# Substitutions in a minibinder against a bacterial four helix bundle protein

The target was a four helix bundle protein from bacteria.

Target sequence: MKIKSFKDLEIYQLSVVLAKVIYKLTEKLPREEKFIIRDQFIRAVTSIGANIAEGFGRDTTKEFIKFLYNSRGSLMEVEHFLNLSIELNYFKSEEIKEIENRCDVLGIKINNLIRSLKQRSITS

Starting binder sequence: MKKLNKKEEKQFKEIIADFIDDLAFLQSKVERRKQTGSKVMTDEFILEELEEIVKTHKESLEKLFNQ

Backbone model:
Amino acid sequence: MKIKSFKDLEIYQLSVVLAKVIYKLTEKLPREEKFIIRDQFIRAVTSIGANIAEGFGRDTTKEFIKFLYNSRGSLMEVEHFLNLSIELNYFKSEEIKEIENRCDVLGIKINNLIRSLKQRSITS
Amino acid sequence: MKKLNKKEEKQFKEIIADFIDDLAFLQSKVERRKQTGSKVMTDEFILEELEEIVKTHKESLEKLFNQ
Repeated sequence: MKIKSFKDLEIYQLSVVLAKVIYKLTEKLPREEKFIIRDQFIRAVTSIGANIAEGFGRDTTKEFIKFLYNSRGSLMEVEHFLNLSIELNYFKSEEIKEIENRCDVLGIKINNLIRSLKQRSITS
Repeated sequence: MKKLNKKEEKQFKEIIADFIDDLAFLQSKVERRKQTGSKVMTDEFILEELEEIVKTHKESLEKLFNQ
């Protein structure tokens, strides 16, 4: 497959899908959380794709890897807010199970790309 | 065993650090499984991922030792 834009990356496409799902999920949060948890949740999930896109635009593989780590960190932050939302009784585990599965898939694929890029760097 | 120069010693440390990071990431996903009931992180997937992590970093070390 020819990668000509960050939009061609599967991890970017999956990050957008995850963001859409989180935007919809967070509409259900109590009004008082709109400027507290929801803001941070949305910032975290949108940062995943933003970091992928920015890293793709950088000159070197080393810089791309740095931004992929930032994306991985933002995804872990999303996972934190999902857990917090359950602990605060805003959602039940069953309601977010598919979202948790999406987080696992995306995280694994980001990490696989990081590993692949690092292996190519060492061998060249 | 080939003696590593300072550049190669740095590469060795980086490979080991990356190996540790891969294992830590896998560990974090396995720990999440208890809470989420993940259908992605099956026992078979975990074993396959572990095999791939080991293969990747072993290959990197082999190339470093043979350059």

All structures and binding effects described here, however plausible, are computed predictions rather than measurements.

## Trial 1: E52D

E52, on the binder's second helix, only grazed the target's R115. Shortening it to aspartate left the modelled interface essentially unchanged. D52 formed a salt bridge with R115, but this brought no evident benefit, and the starting design remained the incumbent, the best design so far.

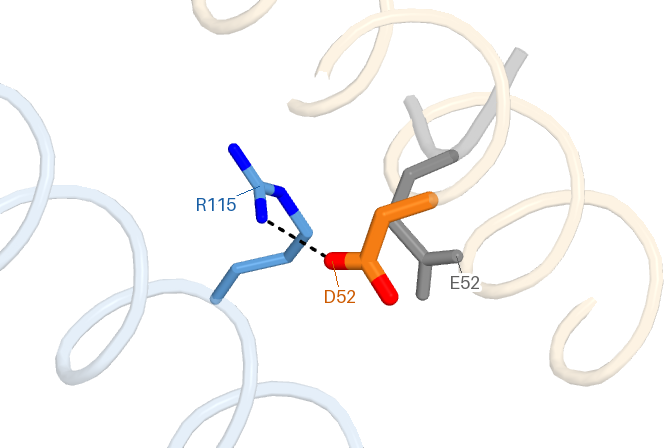
E52D beside target R115, with the old side chain in gray, the new one in orange and the target residue in blue. The close-ups each come from a single predicted structure, whose polar contacts are dashed; the description keeps to bonds found in a majority of the models.

## Trial 2: F25Q/F45V

F25 on binder helix 1 lay against the target's R72, G107 and N111, while F45 on helix 2 rested on target I108. With both replaced, the modelled interface deteriorated sharply. No reliable binding pose emerged. Lost aromatic packing was a likely cause, though this trial could not separate the substitutions.

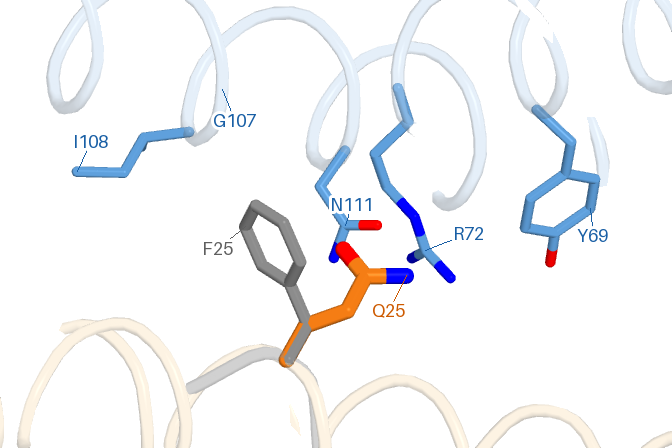
F25Q laid onto the earlier design's pose, near target R72, G107 and N111.

## Trial 3: R32G/V40I

R32 on binder helix 1 formed salt bridges with the target's E79, E100 and D104, and V40 in the binder's loop contacted target N101, D104 and V105. The modelled interface deteriorated, and the variant could not be placed with confidence. Removing a positive charge from an acidic patch seemed the likelier cause, but the bulkier isoleucine may have contributed.

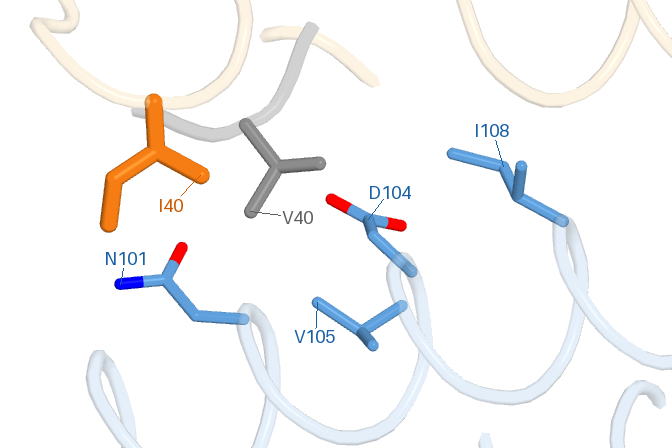
V40I laid onto the earlier design's pose, with target N101, D104, V105 and I108.

## Trial 4: F25I/I53V

Isoleucine replaced the binder's F25 ring over target R72, G107 and N111, and valine replaced I53 on helix 2, which brushed target R115. A large deterioration of the modelled interface followed, with no dependable pose. Perhaps a branched hydrophobic side chain could not stand in for a flat ring, although I53V was not tested separately.

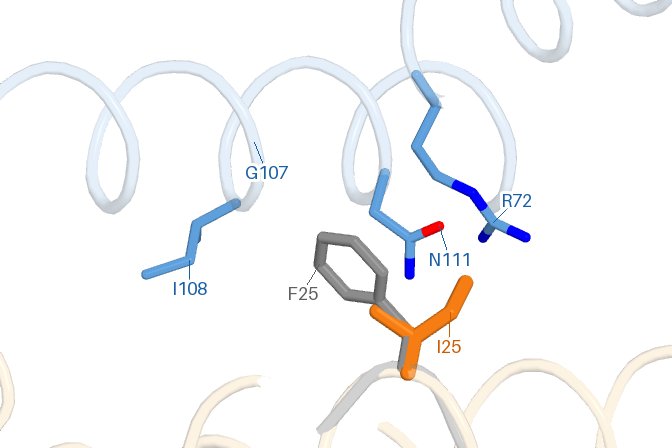
F25I superimposed on the earlier design's pose, among target R72, G107, I108 and N111.

## Trial 5: D22T/M41H

D22 on binder helix 1 hydrogen-bonded to target N111 and paired with target R115. M41, in the binder's loop, lightly touched target D104 and I108. Substituting both made the modelled interface deteriorate badly and left the pose uncertain. Threonine could not supply the aspartate's charge, and histidine was more polar and rigid than methionine, so either might have been responsible.

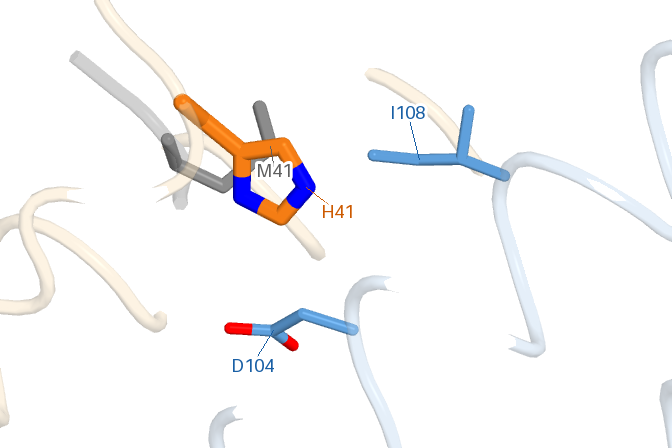
M41H with target D104 and I108.

## Trial 6: E8Q

E8, early in binder helix 1, had no lasting contact with the target. The modelled interface held about level when it became glutamine. Q8 made no lasting contact either, suggesting that this charge mattered little, and the substitution was not kept.

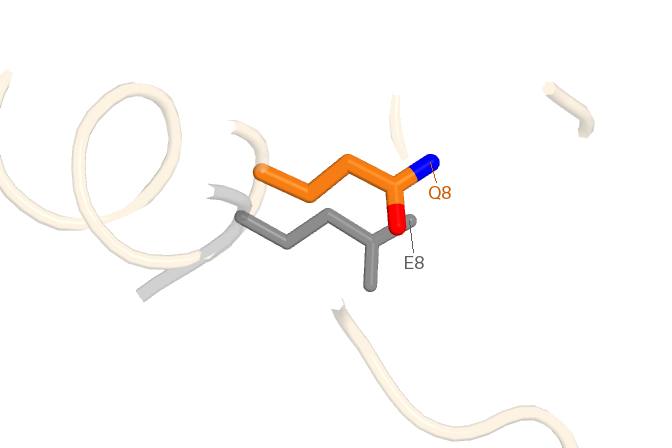
E8Q, with no target residue near enough to be drawn.

## Trial 7: D21E

D21 on binder helix 1 formed a salt bridge with the target's R72, and glutamate offered the same charge on a longer side chain. The modelled interface deteriorated severely. Without a trustworthy pose there were no new contacts to inspect, but the result suggested that the carboxylate's reach mattered and that charge alone was insufficient.

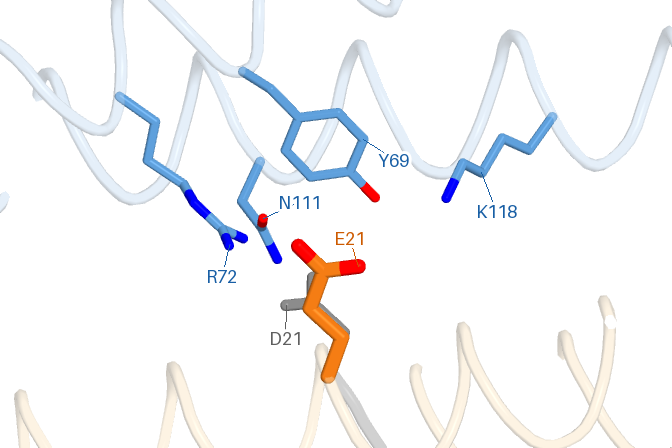
D21E laid onto the earlier design's pose, with target Y69, R72, N111 and K118.

## Trial 8: F25Q

Here the only substitution was glutamine for binder F25, the ring lying on target R72, G107 and N111. The modelled interface deteriorated greatly, and no convincing pose was found. F25Q was thus damaging without F45V, probably because a flexible polar amide could not cover the surface left open by the target's glycine.

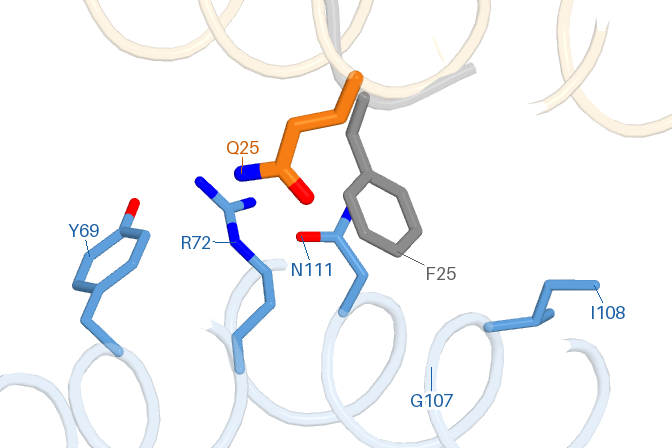
F25Q alone, overlaid on the earlier design's pose near target R72, G107 and N111.

## Trial 9: E49Q

E49 on binder helix 2, a salt bridge partner of target R115, was changed to its neutral amide. The modelled interface improved, and this variant became the incumbent. Q49 lightly touched the target's I108 and N112, while binder F25 gained packing against I108. Since binder D22 also paired with R115, the charge may have been dispensable, and a neutral side chain may have sat more comfortably beside hydrophobic I108.

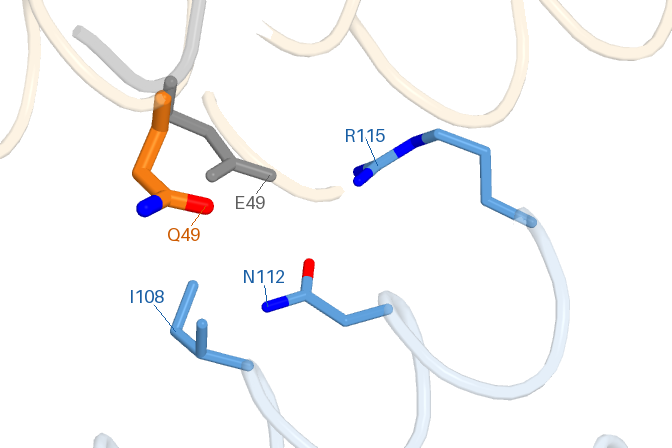
E49Q with target I108, N112 and R115.

## Trial 10: S38G

Glycine replaced S38 in the binder's loop, which hydrogen-bonded to target D104. There was no appreciable change in the modelled interface, so the incumbent kept its serine. G38 had no persistent target contact, implying that the hydrogen bond was worth little or that added loop flexibility offset its loss.

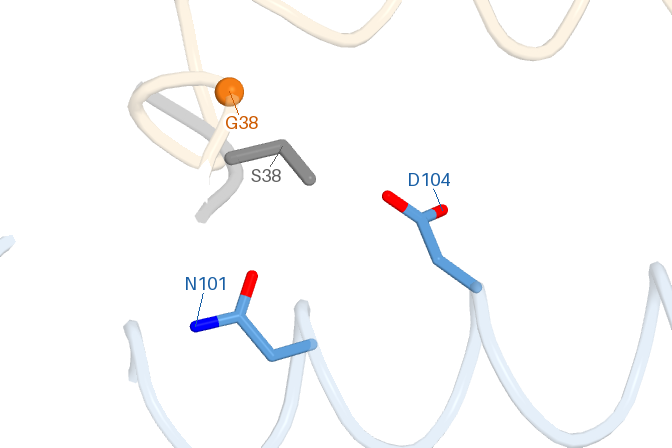
S38G near target N101 and D104.

## Trial 11: D18W/S60N

D18 on binder helix 1 lay against target K118 and formed a salt bridge with it, while S60 on helix 2 skimmed target Q119 and I122. Together the substitutions improved the modelled interface, and both were carried forward.

W18 packed against K118 and I122, and N60 hydrogen-bonded to Q119 and leaned on I122. Elsewhere, the backbone of binder G37 bonded to target K97, and binder Q49 settled onto target I108. Broader coverage around I122 plausibly helped, though this trial alone could credit neither substitution.

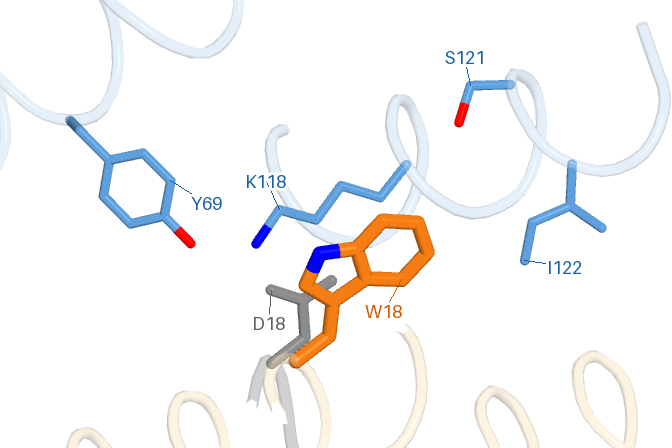
D18W with target Y69, K118, S121 and I122.

## Trial 12: M41K

In the incumbent, loop residue M41 rested against target D104. With lysine there, the modelled interface deteriorated markedly. K41 formed no salt bridge with D104 and only brushed target N101. The binder's G37, S38 and V40 also lost their respective contacts with target K97, D104 and N101, although binder K29 gained packing on D104. Methionine's nonpolar side chain may have been helping to seat the whole loop.

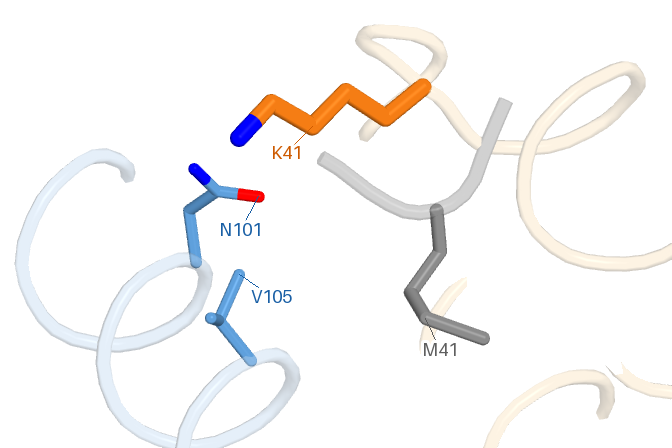
M41K near target N101 and V105, with the old binder laid onto the new pose.

## Trial 13: W18D

Binder W18, which covered target K118 and I122, was returned to aspartate while N60 stayed. The modelled interface deteriorated. D18 recovered its salt bridge with K118 but did not reach I122. Binder D21 also lost a hydrogen bond to target Y69, and binder Q49 its packing on target I108. This reversal isolated a contribution from tryptophan, whose broad ring apparently served better than an ion pair.

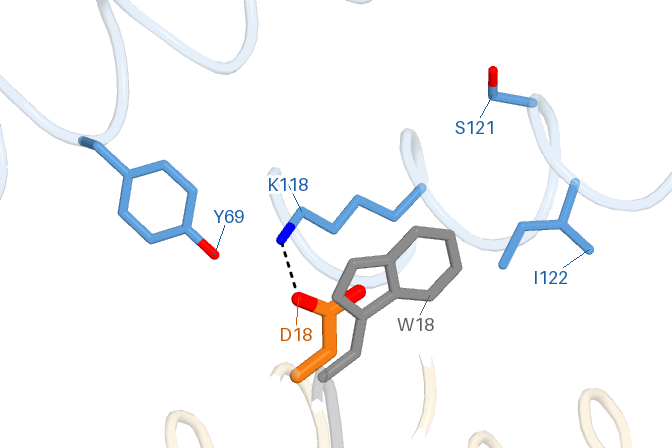
W18D with target Y69, K118, S121 and I122.

## Trial 14: I15Y/S38V

I15 on binder helix 1 contacted target I122, and the loop's S38 now hydrogen-bonded to target N101 and D104. Replacing both caused a steep deterioration of the modelled interface.

Y15 still met I122, and V38 lay against target K97 and N101. Binder W18 traded I122 for target R115 and binder K29 gained packing, but hydrogen bonds from the binder's D21 and R32 disappeared. Tyrosine may have crowded W18, or branched valine may have strained a loop position that tolerated glycine.

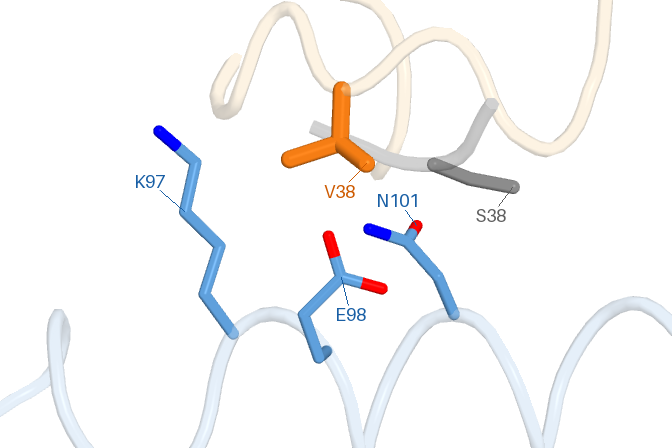
S38V near target K97, E98 and N101, with the old binder laid onto the new pose.

## Trial 15: W18L/F25T

Smaller residues replaced binder W18, which lay on target K118 and I122, and binder F25, which lay on target R72, G107, I108 and N111. The modelled interface deteriorated heavily, leaving no credible pose. This fitted the earlier losses of the F25 ring, so leucine's own effect remained unknown.

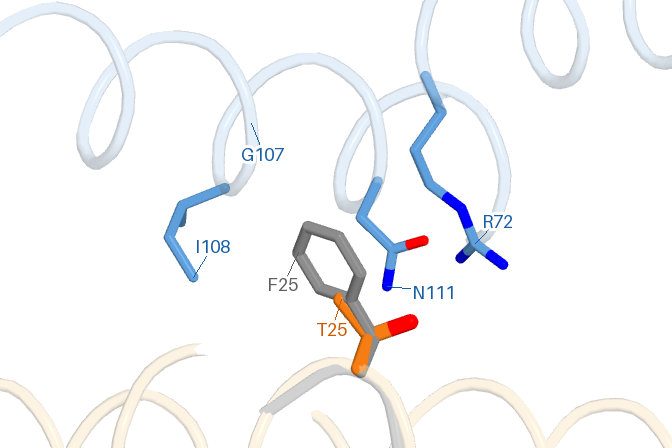
F25T laid onto the earlier design's pose, among target R72, G107, I108 and N111.

## Trial 16: K39T

K39 in the binder's loop made only glancing contact with target N101. Threonine at this position improved the modelled interface and joined the incumbent. T39 hydrogen-bonded to N101 through both backbone and side chain, while the bond between binder G37 and target K97 was lost. A short hydroxyl-bearing residue probably secured the loop better than a long, mobile lysine.

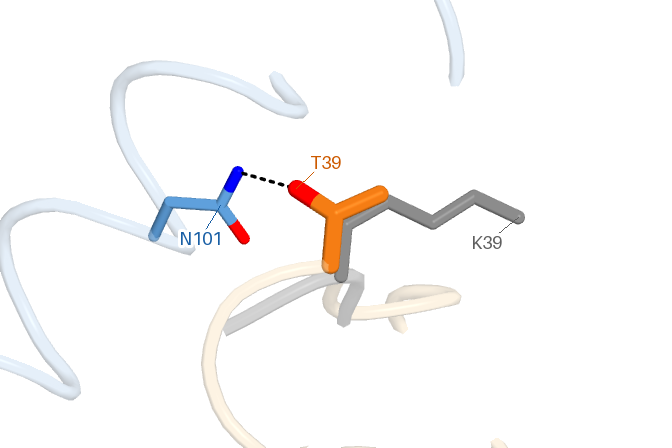
K39T beside target N101.

## Trial 17: F25P

Proline replaced binder F25, which by now contacted target M76 as well as R72, G107, I108 and N111. The modelled interface deteriorated drastically, and the binder had no well-defined placement. Besides removing the ring, proline lacks a backbone amide hydrogen and may have distorted helix 1.

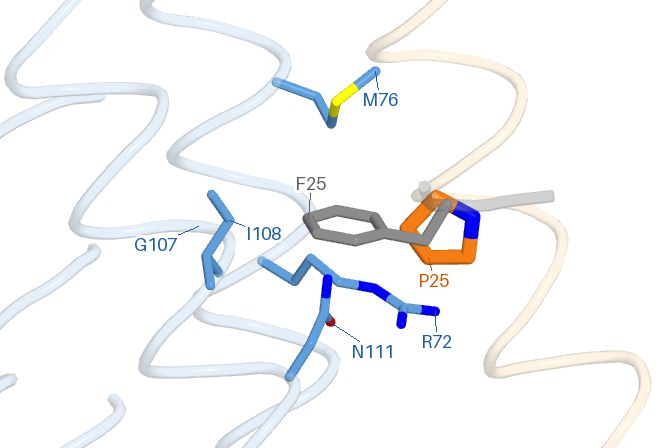
F25P with target R72, M76, G107, I108 and N111.

## Trial 18: F45L

F45 on binder helix 2, in contact with target I108, became leucine. The modelled interface stayed much the same, and the incumbent stood. L45 had no stable target contact and binder Q49 lost a hydrogen bond to target N112, whereas binder D22 gained packing on target R115. This ring appeared far less important than F25.

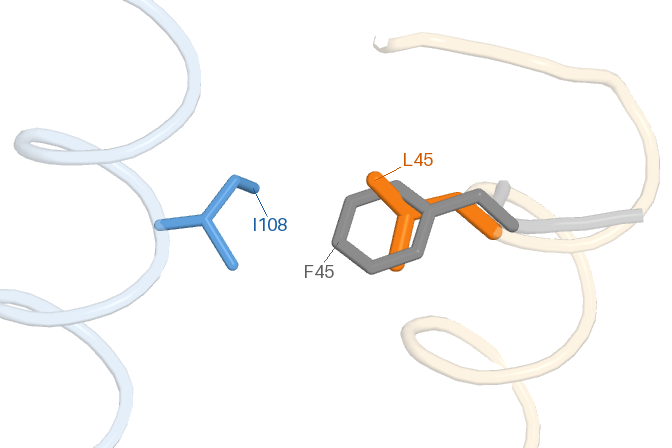
F45L beside target I108.

## Trial 19: T36K

T36, at the end of binder helix 1, sat against target E100. On substitution with lysine, the modelled interface deteriorated substantially. The pose shifted, and K36 lay against target K97 without pairing with E100. The binder's S38 and T39 bonded to target E98 and its K29 met target I108, but binder I15 lost target I122 and binder D21 lost target Y69 and R72. The longer side chain may not have fitted the original arrangement, displacing contacts far along the helix.

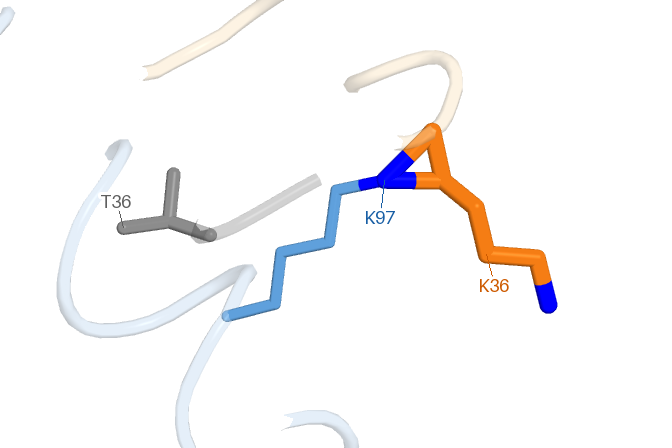
T36K near target K97, with the old binder laid onto the new pose.

## The final design: D18W/K39T/E49Q/S60N

The best design was the incumbent from trial 16. Its modelled interface was greatly improved over the start and was predicted with confidence.

Final binder sequence: MKKLNKKEEKQFKEIIAWFIDDLAFLQSKVERRKQTGSTVMTDEFILEQLEEIVKTHKENLEKLFNQ

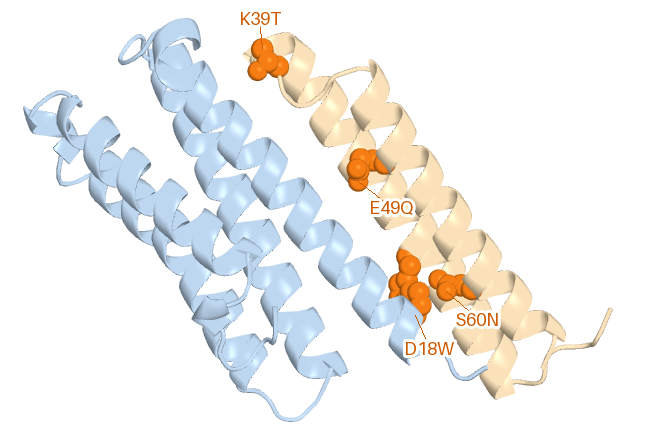
The final complex, with the target in pale blue, the binder in pale orange and the side chains changed by D18W/K39T/E49Q/S60N as orange spheres.

## What the predictions favored

The predictions favored a binder anchored by helix 1, with phenylalanine at position 25 covering the target's R72, M76, G107, I108 and N111. Every variant lacking that ring fared far worse. Tryptophan was preferred to aspartate at binder position 18, over target K118 and I122, and aspartate to glutamate at position 21, facing target Y69 and R72. The best design also kept binder D22 against target N111 and R115, and binder K29 and R32 against the target's acidic patch around E79 and D104, though none of those binder residues was tested alone.

In and beside the binder's loop, the models favored compact T36, serine or glycine at 38, threonine at 39 to bond with target N101, and methionine over lysine at 41. On binder helix 2 they preferred neutral Q49 near target I108 and N112. N60 was retained without separate evidence of benefit, and conservative substitutions at binder positions 8, 45 and 52 made little difference.

The predictions argued most clearly against removing the binder's F25 ring, lengthening its D21, or placing lysine at position 36 or 41. Both lysines replaced residues that touched an acidic target side chain, yet neither formed a salt bridge, and each cost contacts elsewhere.